# Nanobody variants against an HTH cro/C1-type domain protein

The target is the HTH cro/C1-type domain-containing protein from Sphingobacteriaceae, and the binder is a nanobody; each chain is numbered sequentially as shown.

Target sequence: MAVHQGDIIERVIRRQGHSLTDLAKLTGVNRRSIYNWFLQPKLKPENIIKIGQAIHHDFSVEFPAQFVPEDFIVPEKPAMVKEETFDAWKEKYIDLLERYNLLLRIANGEVQVPAMHLKSENSASDLIAGS

Starting nanobody: QVQLQESGGGLVQPGGSLRLSCAASGSIFSLLVFGWYRQVPGKERELVATITSRGTTHFADSARGRFTISRGNAKNTVYLQMNNLKPEDTAVYYCWSRLPGDPENPTWGQGTQVTVSS

Modelled complex:
């Protein structure tokens, strides 16, 4: 009855063909820690987000009561996540969210900021299509 | 910091409808994930519905098909429309919100009582 998160996550990672070595590098943890995660029926939510961001997989599909797709959006400059603690990525994530809000206000005509230099590549609709 | 103020609870007959509101303060409303939990006396708090900043929704099986959730663009308010209410829907309903990427730090409202009885 209980969901075994480690099993589901391992299955997704292996089905996608990701190397455990590459995953260890991308997440900043050793392979033994990753194997231990697969044994746990419940993982810390931050570790699930870390894995999903590393393999570009939205785990809200598997755990919709716990996550939303926005939890797995990778910041534009992930170097802070690779080099710094998770505290630094939280600050970067908040900055991204505020930029998103500003872009929405501009699109709605609520703010006219001629000096703003925001690069908008690819429409948001292409990202939503995802298939 | 976001503050949540719930309203709309009350007594309703079986088969009736009720709309809960969750007013949120703060300039980041459009970025937050919102949802509703409920706690039935003697039971664990359970998820009812969530809504993302993009308007994507999720419902617990007990709510699917009877409840809808929406966000008010200009009012910084999230709504839970509950239709065809049943006695087993009797609970304290809590609004919550959190930032994406931070699932362990939600903000909770005070809770509002919903009672369904004849």
């Amino acid at each position: 009855m209980a969901v075994h998160q480690g099993d589901i996550i391992e299955r997704v990672i292996r089905r996608q063909g990701h190397s455990l070595t590459d995953l260890a590098k991308l997440t900043g943890v050793n392979r033994r820690s990753i194997y231990n995660w697969f044994l746990q029926p419940k993982l810390k939510p931050e570790n699930i987000i870390k894995i999903g961001q590393a393999i570009h997989h939205d785990f809200s599909v598997e755990f919709p009561a716990q996550f939303v797709p926005e939890d797995f959006i990778v910041p534009e400059k992930p170097a802070m996540v690779k080099e710094e603690t998770f505290d630094a990525w939280k600050e970067k994530y908040i900055d991204l969210l505020e930029r998103y809000n500003l872009l929405l206000r501009i699109a709605n005509g609520e703010v006219q900021v001629p000096a703003m230099h925001l690069k908008s590549e690819n429409s948001a609709s292409d990202l939503i299509a995802g298939s | 910091q976001v503050q949540l103020q719930e309203s709309g609870g009350g007594l309703v007959q079986p088969g009736g409808s009720l709309r809960l509101s969750c007013a949120a303060s703060g300039s980041i409303f459009s970025l937050l994930v919102f949802g509703w939990y409920r706690q039935v006396p003697g039971k664990e708090r359970e998820l009812v519905a969530t809504i993302t900043s993009r308007g994507t929704t999720h419902f617990a099986d007990s709510a699917r098909g009877r409840f809808t959730i929406s966000r008010g663009n200009a009012k910084n308010t999230v709504y839970l429309q509950m239709n065809n209410l049943k006695p087993e829907d009797t609970a304290v309903y809590y609004c919550w919100s959190r930032l994406p990427g931070d699932p362990e730090n939600p903000t909770w409202g005070q809770g509002t009582q919903v009672t369904v009885s004849s």

Every structure and every change in binding described here is computed by a model that scores predicted interfaces; none of it is measured.

## 1. p.Ile28Arg + p.Ser53Arg

Shown here is the starting nanobody carrying p.Ile28Arg + p.Ser53Arg, which is predicted to outperform it in binding the target. It becomes the incumbent. Ile28, in CDR1, has no steady target contact, and Arg28 only grazes the target's Glu83. The CDR2 change does more: Ser53 just brushes the target's Glu70, while Arg53 packs against it, forms a salt bridge with it and adds a backbone hydrogen bond. Opposite charges meeting at Glu70 probably help, though the two mutations are not separated.

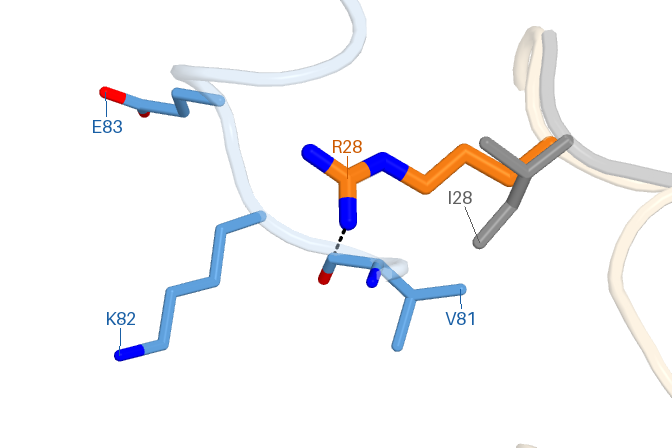
Close-up of p.Ile28Arg, with the old side chain in gray, the new one in orange and target residues Val81, Lys82 and Glu83 in blue. Only one of the repeated predictions is pictured each time, with dashes for its possible hydrogen bonds; the text follows the consensus of the predictions, so the two can differ.

## 2. p.His58Val + p.Arg98Tyr

Per the model, p.His58Val + p.Arg98Tyr probably lowers affinity for the target by a wide margin, so the incumbent stays. In the incumbent, His58 in CDR2 packs against the target's Pro64. Arg98 in CDR3 uses its side chain twice, in a hydrogen bond to the backbone of Gln66 and a salt bridge with Asp71. The variant's pose is too uncertain to read new contacts from. Tyrosine carries no positive charge, so losing the salt bridge to Asp71 is a likely part of the cost.

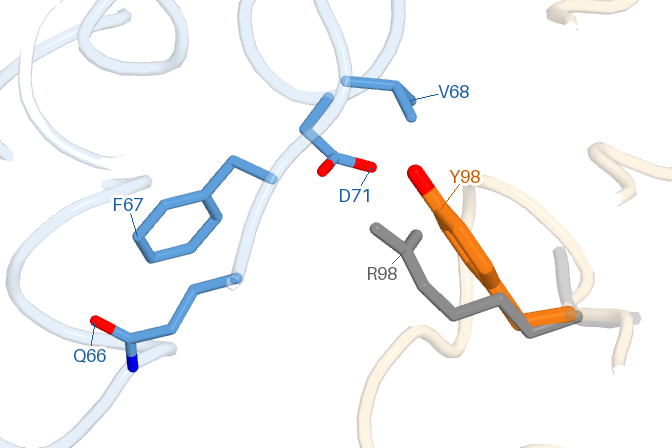
Close-up of p.Arg98Tyr, the variant laid onto the earlier design's pose, with target residues Gln66, Phe67, Val68 and Asp71.

## 3. p.Thr50Val + p.Gly101Pro

It would seem that p.Thr50Val + p.Gly101Pro leaves predicted affinity for the target lower, and the incumbent is kept. Thr50, in CDR2, packs against the target's Val68. Gly101, in CDR3, has no side chain to offer but makes a backbone hydrogen bond to Asp71. The model does not settle on a reliable pose for the variant. Proline is much more rigid than glycine, which may disturb the loop at this point.

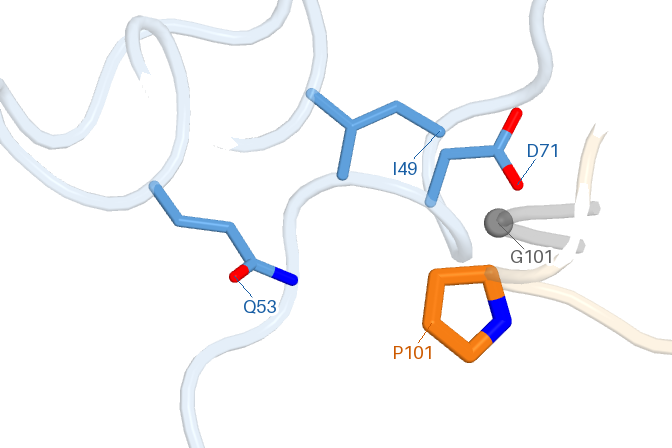
Close-up of p.Gly101Pro, with target residues Ile49, Gln53 and Asp71.

## 4. p.Arg53Ser + p.His58Arg

Shown here is the incumbent carrying p.Arg53Ser + p.His58Arg, which is predicted to underperform it badly in binding the target. The incumbent remains in place. The first mutation restores the original serine, giving up an arginine that packs on Glu70, pairs with its charge and hydrogen-bonds to it through the backbone. The second replaces the histidine resting on the target's Pro64. The new contacts cannot be read with confidence, but serine has no charge with which to answer Glu70, a plausible contributor to the loss.

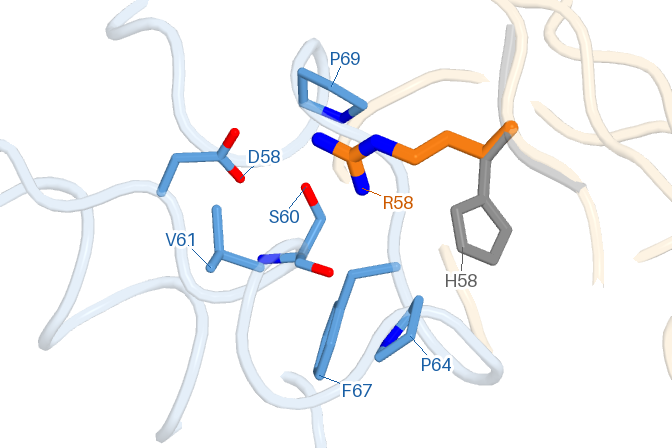
Close-up of p.His58Arg, the variant laid onto the earlier design's pose, with target residues including Val61, Pro64, Phe67 and Pro69.

## 5. p.His58Val + p.Leu99Lys

Per the model, p.His58Val + p.Leu99Lys probably lowers affinity for the target, and the incumbent carries on unchanged. His58 again gives up its place against Pro64. Leu99, in CDR3, makes only a glancing contact with the target's Asp71 in the incumbent. A lysine there might be expected to suit that acid, yet the prediction goes the other way. With no dependable pose for the variant, the contacts do not explain why.

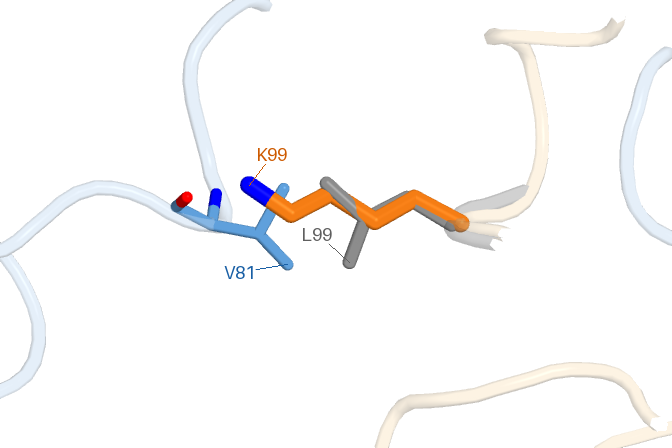
Close-up of p.Leu99Lys, the variant laid onto the earlier design's pose, with target residue Val81.

## 6. p.Thr50Leu + p.Arg54Gly

It would seem that p.Thr50Leu + p.Arg54Gly leaves predicted affinity for the target lower, so the incumbent stands. Both positions are in CDR2. Thr50 packs on Val68, whereas Leu50 touches Pro64, Ala65 and Val68 only lightly. Arg54 makes a backbone hydrogen bond to Glu70, and Gly54 merely brushes that residue. The binder also shifts on the target, and neighboring Arg53 loses its salt bridge with Glu70. That lost charge pairing probably matters.

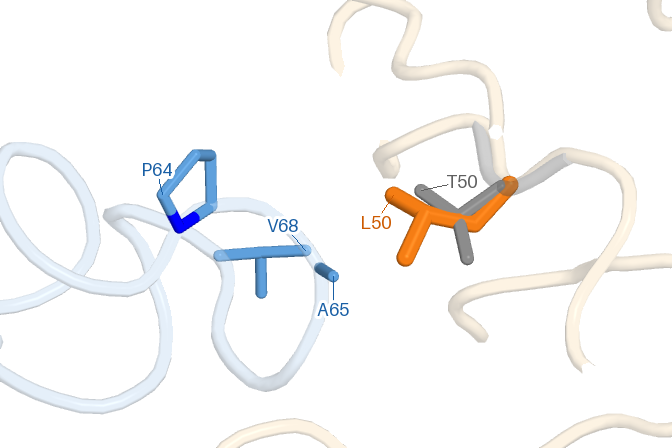
Close-up of p.Thr50Leu, the old binder laid onto the new pose, with target residues Pro64, Ala65 and Val68.

## 7. p.Asp102Leu + p.Pro103Val

Shown here is the incumbent carrying p.Asp102Leu + p.Pro103Val, which is predicted to outperform it by a wide margin in binding the target. It becomes the new incumbent. Both mutations are in CDR3. Asp102 barely meets the target's Asp71, another acid, while Leu102 packs on the helix residue Trp89. Val103 keeps Pro103's contacts with Pro45 and Phe67, trading Ile49 for Gln66. Elsewhere, Arg28 gains a salt bridge with Glu91, and Leu99 now packs on Tyr93 and Leu97. Replacing an acid with a greasy side chain beside tryptophan is a likely source of some of the gain.

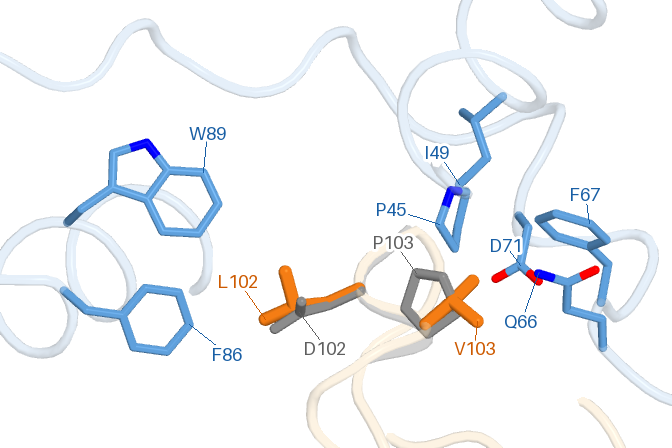
Close-up of p.Asp102Leu and p.Pro103Val, the old binder laid onto the new pose, with target residues including Pro45, Ile49, Phe67 and Trp89.

## 8. p.Leu31Asn + p.Val103Gly

Per the model, p.Leu31Asn + p.Val103Gly probably lowers affinity for the target greatly, and the incumbent is retained. Leu31, in CDR1, packs on the target's Leu97 and Glu98. Val103, in CDR3, packs on Pro45, Gln66 and Phe67. The variant has no trustworthy pose. Glycine has no side chain to fill valine's place and asparagine is more polar than leucine, so lost hydrophobic packing is the probable cause.

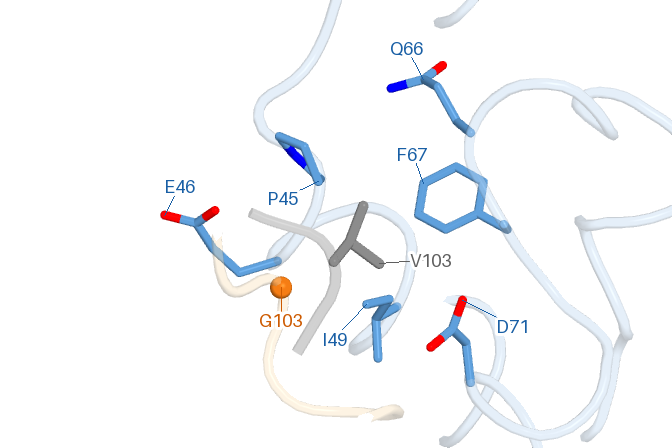
Close-up of p.Val103Gly, with target residues including Pro45, Ile49, Gln66 and Phe67.

## 9. p.Gly101Lys + p.Pro106Lys

It would seem that p.Gly101Lys + p.Pro106Lys leaves predicted affinity for the target much lower. The incumbent is unchanged. Gly101 makes backbone hydrogen bonds to Asp71 and Lys77. Lys101 keeps the first, loses the second, packs on Asp71 and reaches the backbone of Ile73 with its side chain. Residue 106 has no steady contact before or after. The pose shifts, and Arg28 loses its salt bridge with Glu91 and its packing on Ile94. The new lysine contacts apparently do not repay those losses.

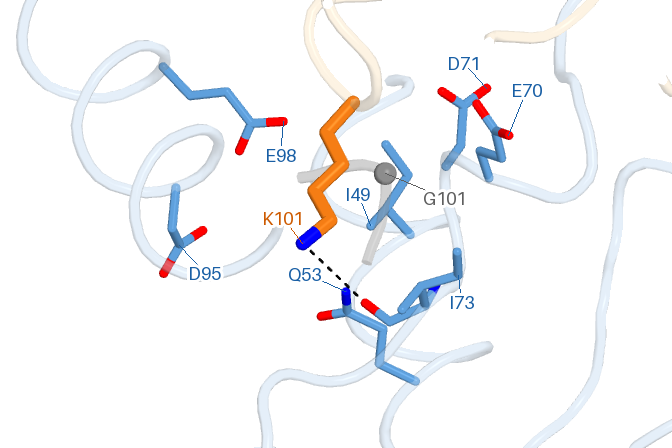
Close-up of p.Gly101Lys, with target residues including Glu70, Asp71, Ile73 and Asp95.

## 10. p.Arg53Pro + p.Leu99Phe

Shown here is the incumbent carrying p.Arg53Pro + p.Leu99Phe, which is predicted to outperform it in binding the target, and it takes over as the incumbent. Pro53 still packs on Glu70 but drops the salt bridge and backbone hydrogen bond of Arg53. Phe99 packs on Lys90, Ile94 and Leu97, giving up Leu99's contact with Tyr93. Nearby, Thr52 gains a hydrogen bond to Glu70, Arg54 packs on that same residue, and Arg28 adds a salt bridge with Asp95. These gains may offset the lost Arg53 pairing, but the contacts do not show which mutation helps.

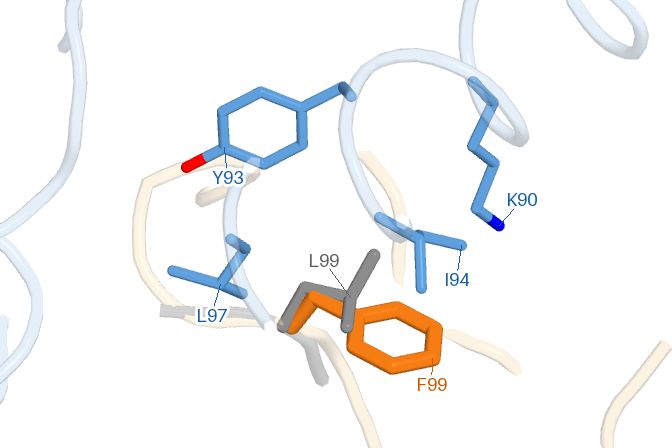
Close-up of p.Leu99Phe, with target residues Lys90, Tyr93, Ile94 and Leu97.

## 11. p.Arg28Ile + p.Thr52Ser

Per the model, p.Arg28Ile + p.Thr52Ser probably lowers affinity for the target by a large amount, so the incumbent stays. Arg28 now forms salt bridges with the target's Glu91, Asp95 and Glu98 and packs on Ile94; Ile28 has no steady contact at all. Ser52 keeps the hydrogen bond to Glu70 and the packing on Val68, but no longer packs on Glu70. The pose moves, and Phe99 loses Lys90 and Ile94. Removing a positive charge from among three acids is the likeliest harm.

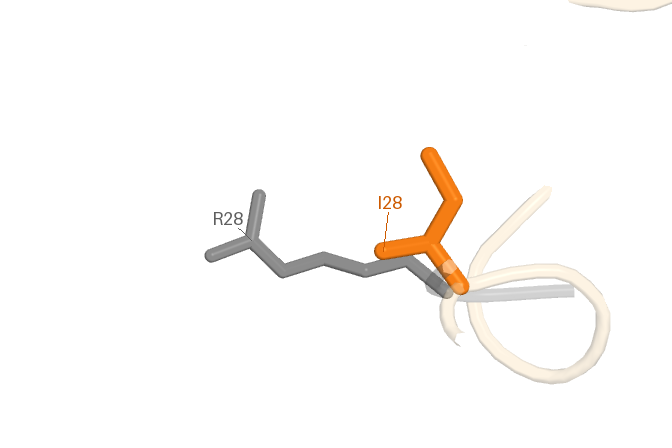
Close-up of p.Arg28Ile, the old binder laid onto the new pose, with no target residue close enough to be drawn.

## 12. p.His58Thr + p.Leu102Arg

It would seem that p.His58Thr + p.Leu102Arg leaves predicted affinity for the target far lower, and the incumbent holds. His58 packs on Pro64, and Thr58 makes no steady contact. Leu102 packs on Trp89, Lys90 and Tyr93, but Arg102 only skims Ile49. The pose also shifts, costing Arg28 its salt bridge with Glu98. An arginine facing the target's Lys90 would meet like charge, which may be why the old packing is not kept.

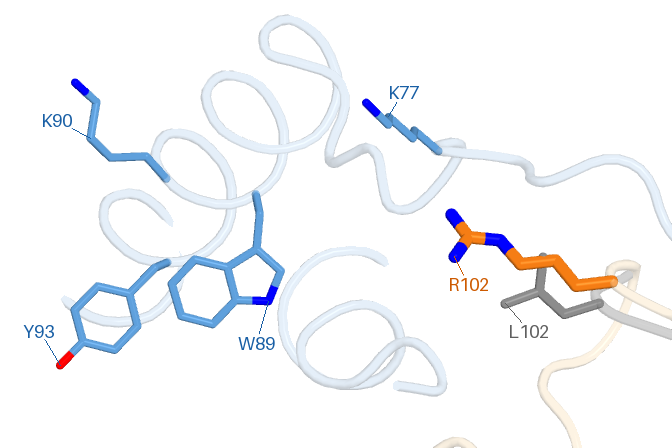
Close-up of p.Leu102Arg, with target residues Lys77, Trp89, Lys90 and Tyr93.

## 13. p.Arg98Glu + p.Leu102Tyr

Shown here is the incumbent carrying p.Arg98Glu + p.Leu102Tyr, which is predicted to underperform it severely in binding the target. The incumbent is kept. Arg98 forms a salt bridge with Asp71, and Leu102 packs on Trp89, Lys90 and Tyr93. The variant's own contacts are too uncertain to describe. Glutamate reverses the charge opposite Asp71, so repulsion probably replaces attraction; the tyrosine's share is unclear.

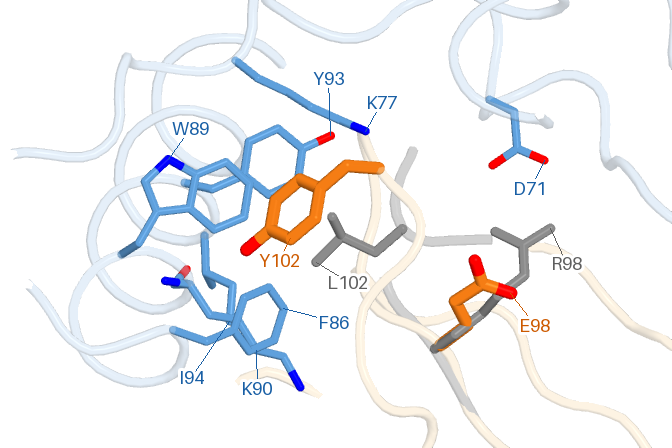
Close-up of p.Arg98Glu and p.Leu102Tyr, the variant laid onto the earlier design's pose, with target residues including Asp71, Trp89, Lys90 and Tyr93.

## 14. p.Leu31Asn + p.Leu102Asn

Per the model, p.Leu31Asn + p.Leu102Asn probably lowers affinity for the target sharply, leaving the incumbent in place. Leu31 packs on Glu98, and Leu102 on Trp89, Lys90 and Tyr93. Neither asparagine finds a steady contact. The binder shifts, and Arg28 loses its salt bridges with Glu91 and Asp95. Asparagine is a poor substitute for leucine in hydrophobic packing, which likely accounts for part of the drop.

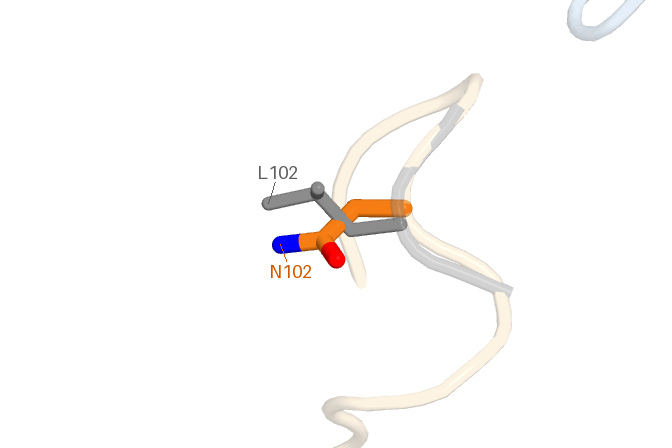
Close-up of p.Leu102Asn, the old binder laid onto the new pose, with no target residue close enough to be drawn.

## 15. p.Phe99Trp + p.Val103Ile

It would seem that p.Phe99Trp + p.Val103Ile leaves predicted affinity for the target much lower, and the incumbent remains. Phe99 packs on Lys90, Ile94 and Leu97; Trp99 retains only Ile94. Ile103 keeps Val103's contact with Pro45 but exchanges Phe67 for Ile49. Arg28 also loses its salt bridge with Asp95, and Gly101 its backbone hydrogen bond to Lys77. Both new side chains are larger, so a tight fit in this part of CDR3 may be upset.

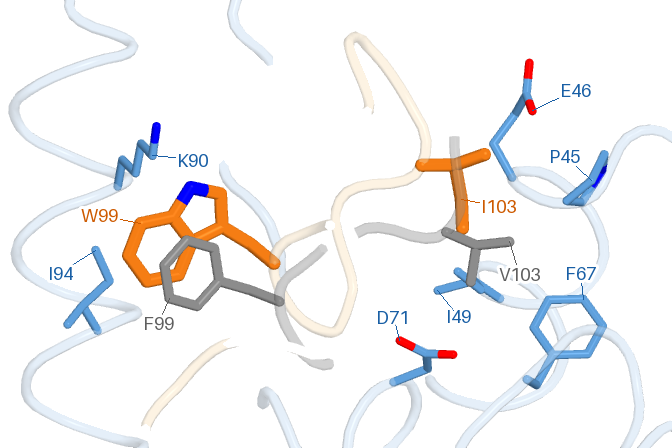
Close-up of p.Phe99Trp and p.Val103Ile, with target residues including Pro45, Ile49, Phe67, Lys90 and Ile94.

## 16. p.Phe99Leu + p.Pro100Ala

Shown here is the incumbent carrying p.Phe99Leu + p.Pro100Ala, which is predicted to fall far behind it in binding the target. The incumbent is not replaced. Leu99 keeps all of Phe99's contacts and adds Tyr93. Ala100 keeps Pro100's packing on Glu70 and backbone hydrogen bond to Tyr93, losing only the contact with Leu97, which Leu31 now picks up. So little is lost that the contacts do not explain so large a drop.

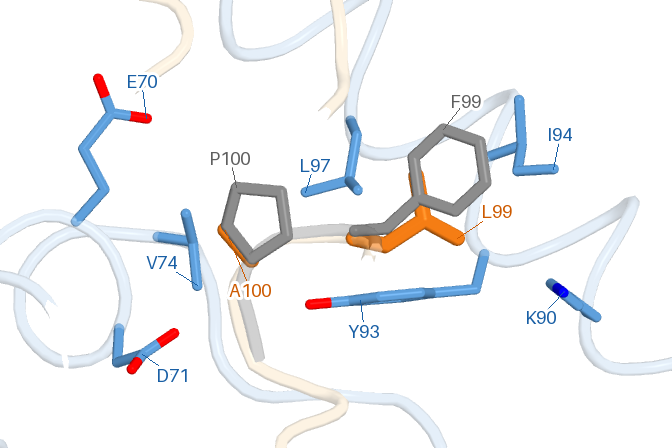
Close-up of p.Phe99Leu and p.Pro100Ala, with target residues including Glu70, Tyr93, Ile94 and Leu97.

## 17. p.Pro100Trp + p.Glu104Lys

Per the model, p.Pro100Trp + p.Glu104Lys probably lowers affinity for the target heavily, and the incumbent stands. Pro100 packs on Glu70 and Leu97 and makes a backbone hydrogen bond to Tyr93. Glu104 packs on Pro45 but sits near Glu46, a like charge that lysine would remove. That apparent benefit does not rescue the variant, whose pose is unreliable. Tryptophan is far bulkier than proline and may not fit the same space.

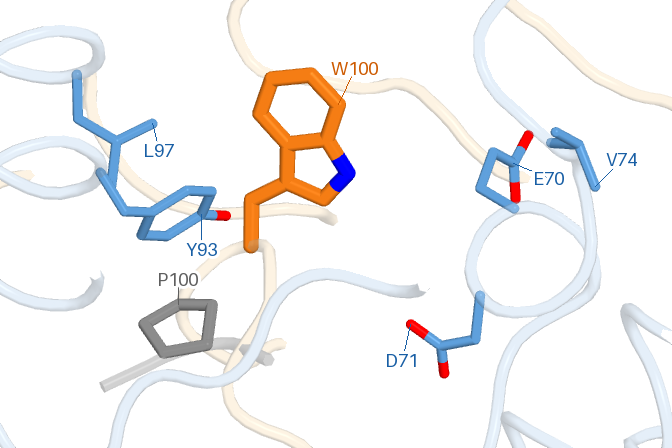
Close-up of p.Pro100Trp, with target residues Glu70, Asp71, Val74, Tyr93 and Leu97.

## The final design

The overall best is the variant from trial 10. Relative to the starting nanobody it carries p.Ile28Arg + p.Ser53Pro + p.Leu99Phe + p.Asp102Leu + p.Pro103Val, and it is predicted to bind far better.

Final nanobody: QVQLQESGGGLVQPGGSLRLSCAASGSRFSLLVFGWYRQVPGKERELVATITPRGTTHFADSARGRFTISRGNAKNTVYLQMNNLKPEDTAVYYCWSRFPGLVENPTWGQGTQVTVSS

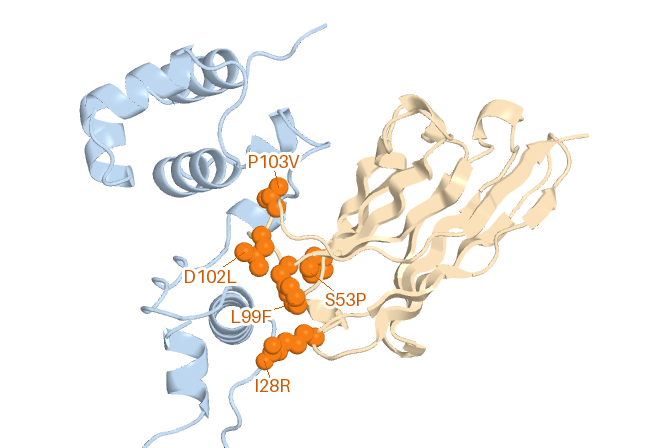
The whole final complex, with the target in pale blue, the binder in pale orange and the side chains that differ from the start shown as orange spheres.

## What this target wants from a binder

The predictions favor a binder that pairs hydrophobic CDR3 packing with well-placed positive charge. Since mutations always come in pairs, each lesson about a single position is tentative.

Position 102 wants a leucine against Trp89, Lys90 and Tyr93: arginine, tyrosine and asparagine all appear in much weaker variants. Position 103 favors valine, with glycine and isoleucine both in losing pairs. Position 99 seems to suit phenylalanine; lysine and tryptophan fare worse, and the return to leucine is tested only alongside a change at Pro100.

Positive charge belongs at 28, facing Glu91, Asp95 and Glu98, and at 98, facing Asp71. Position 53 is more tolerant, since both arginine and proline occur in improved designs.

Leu31, His58, Pro100 and Gly101 are best left alone, as every variant that changes one of them is predicted to be weaker. Above all, the predictions advise against putting acid opposite Asp71 or polar side chains where leucine meets the Trp89 surface.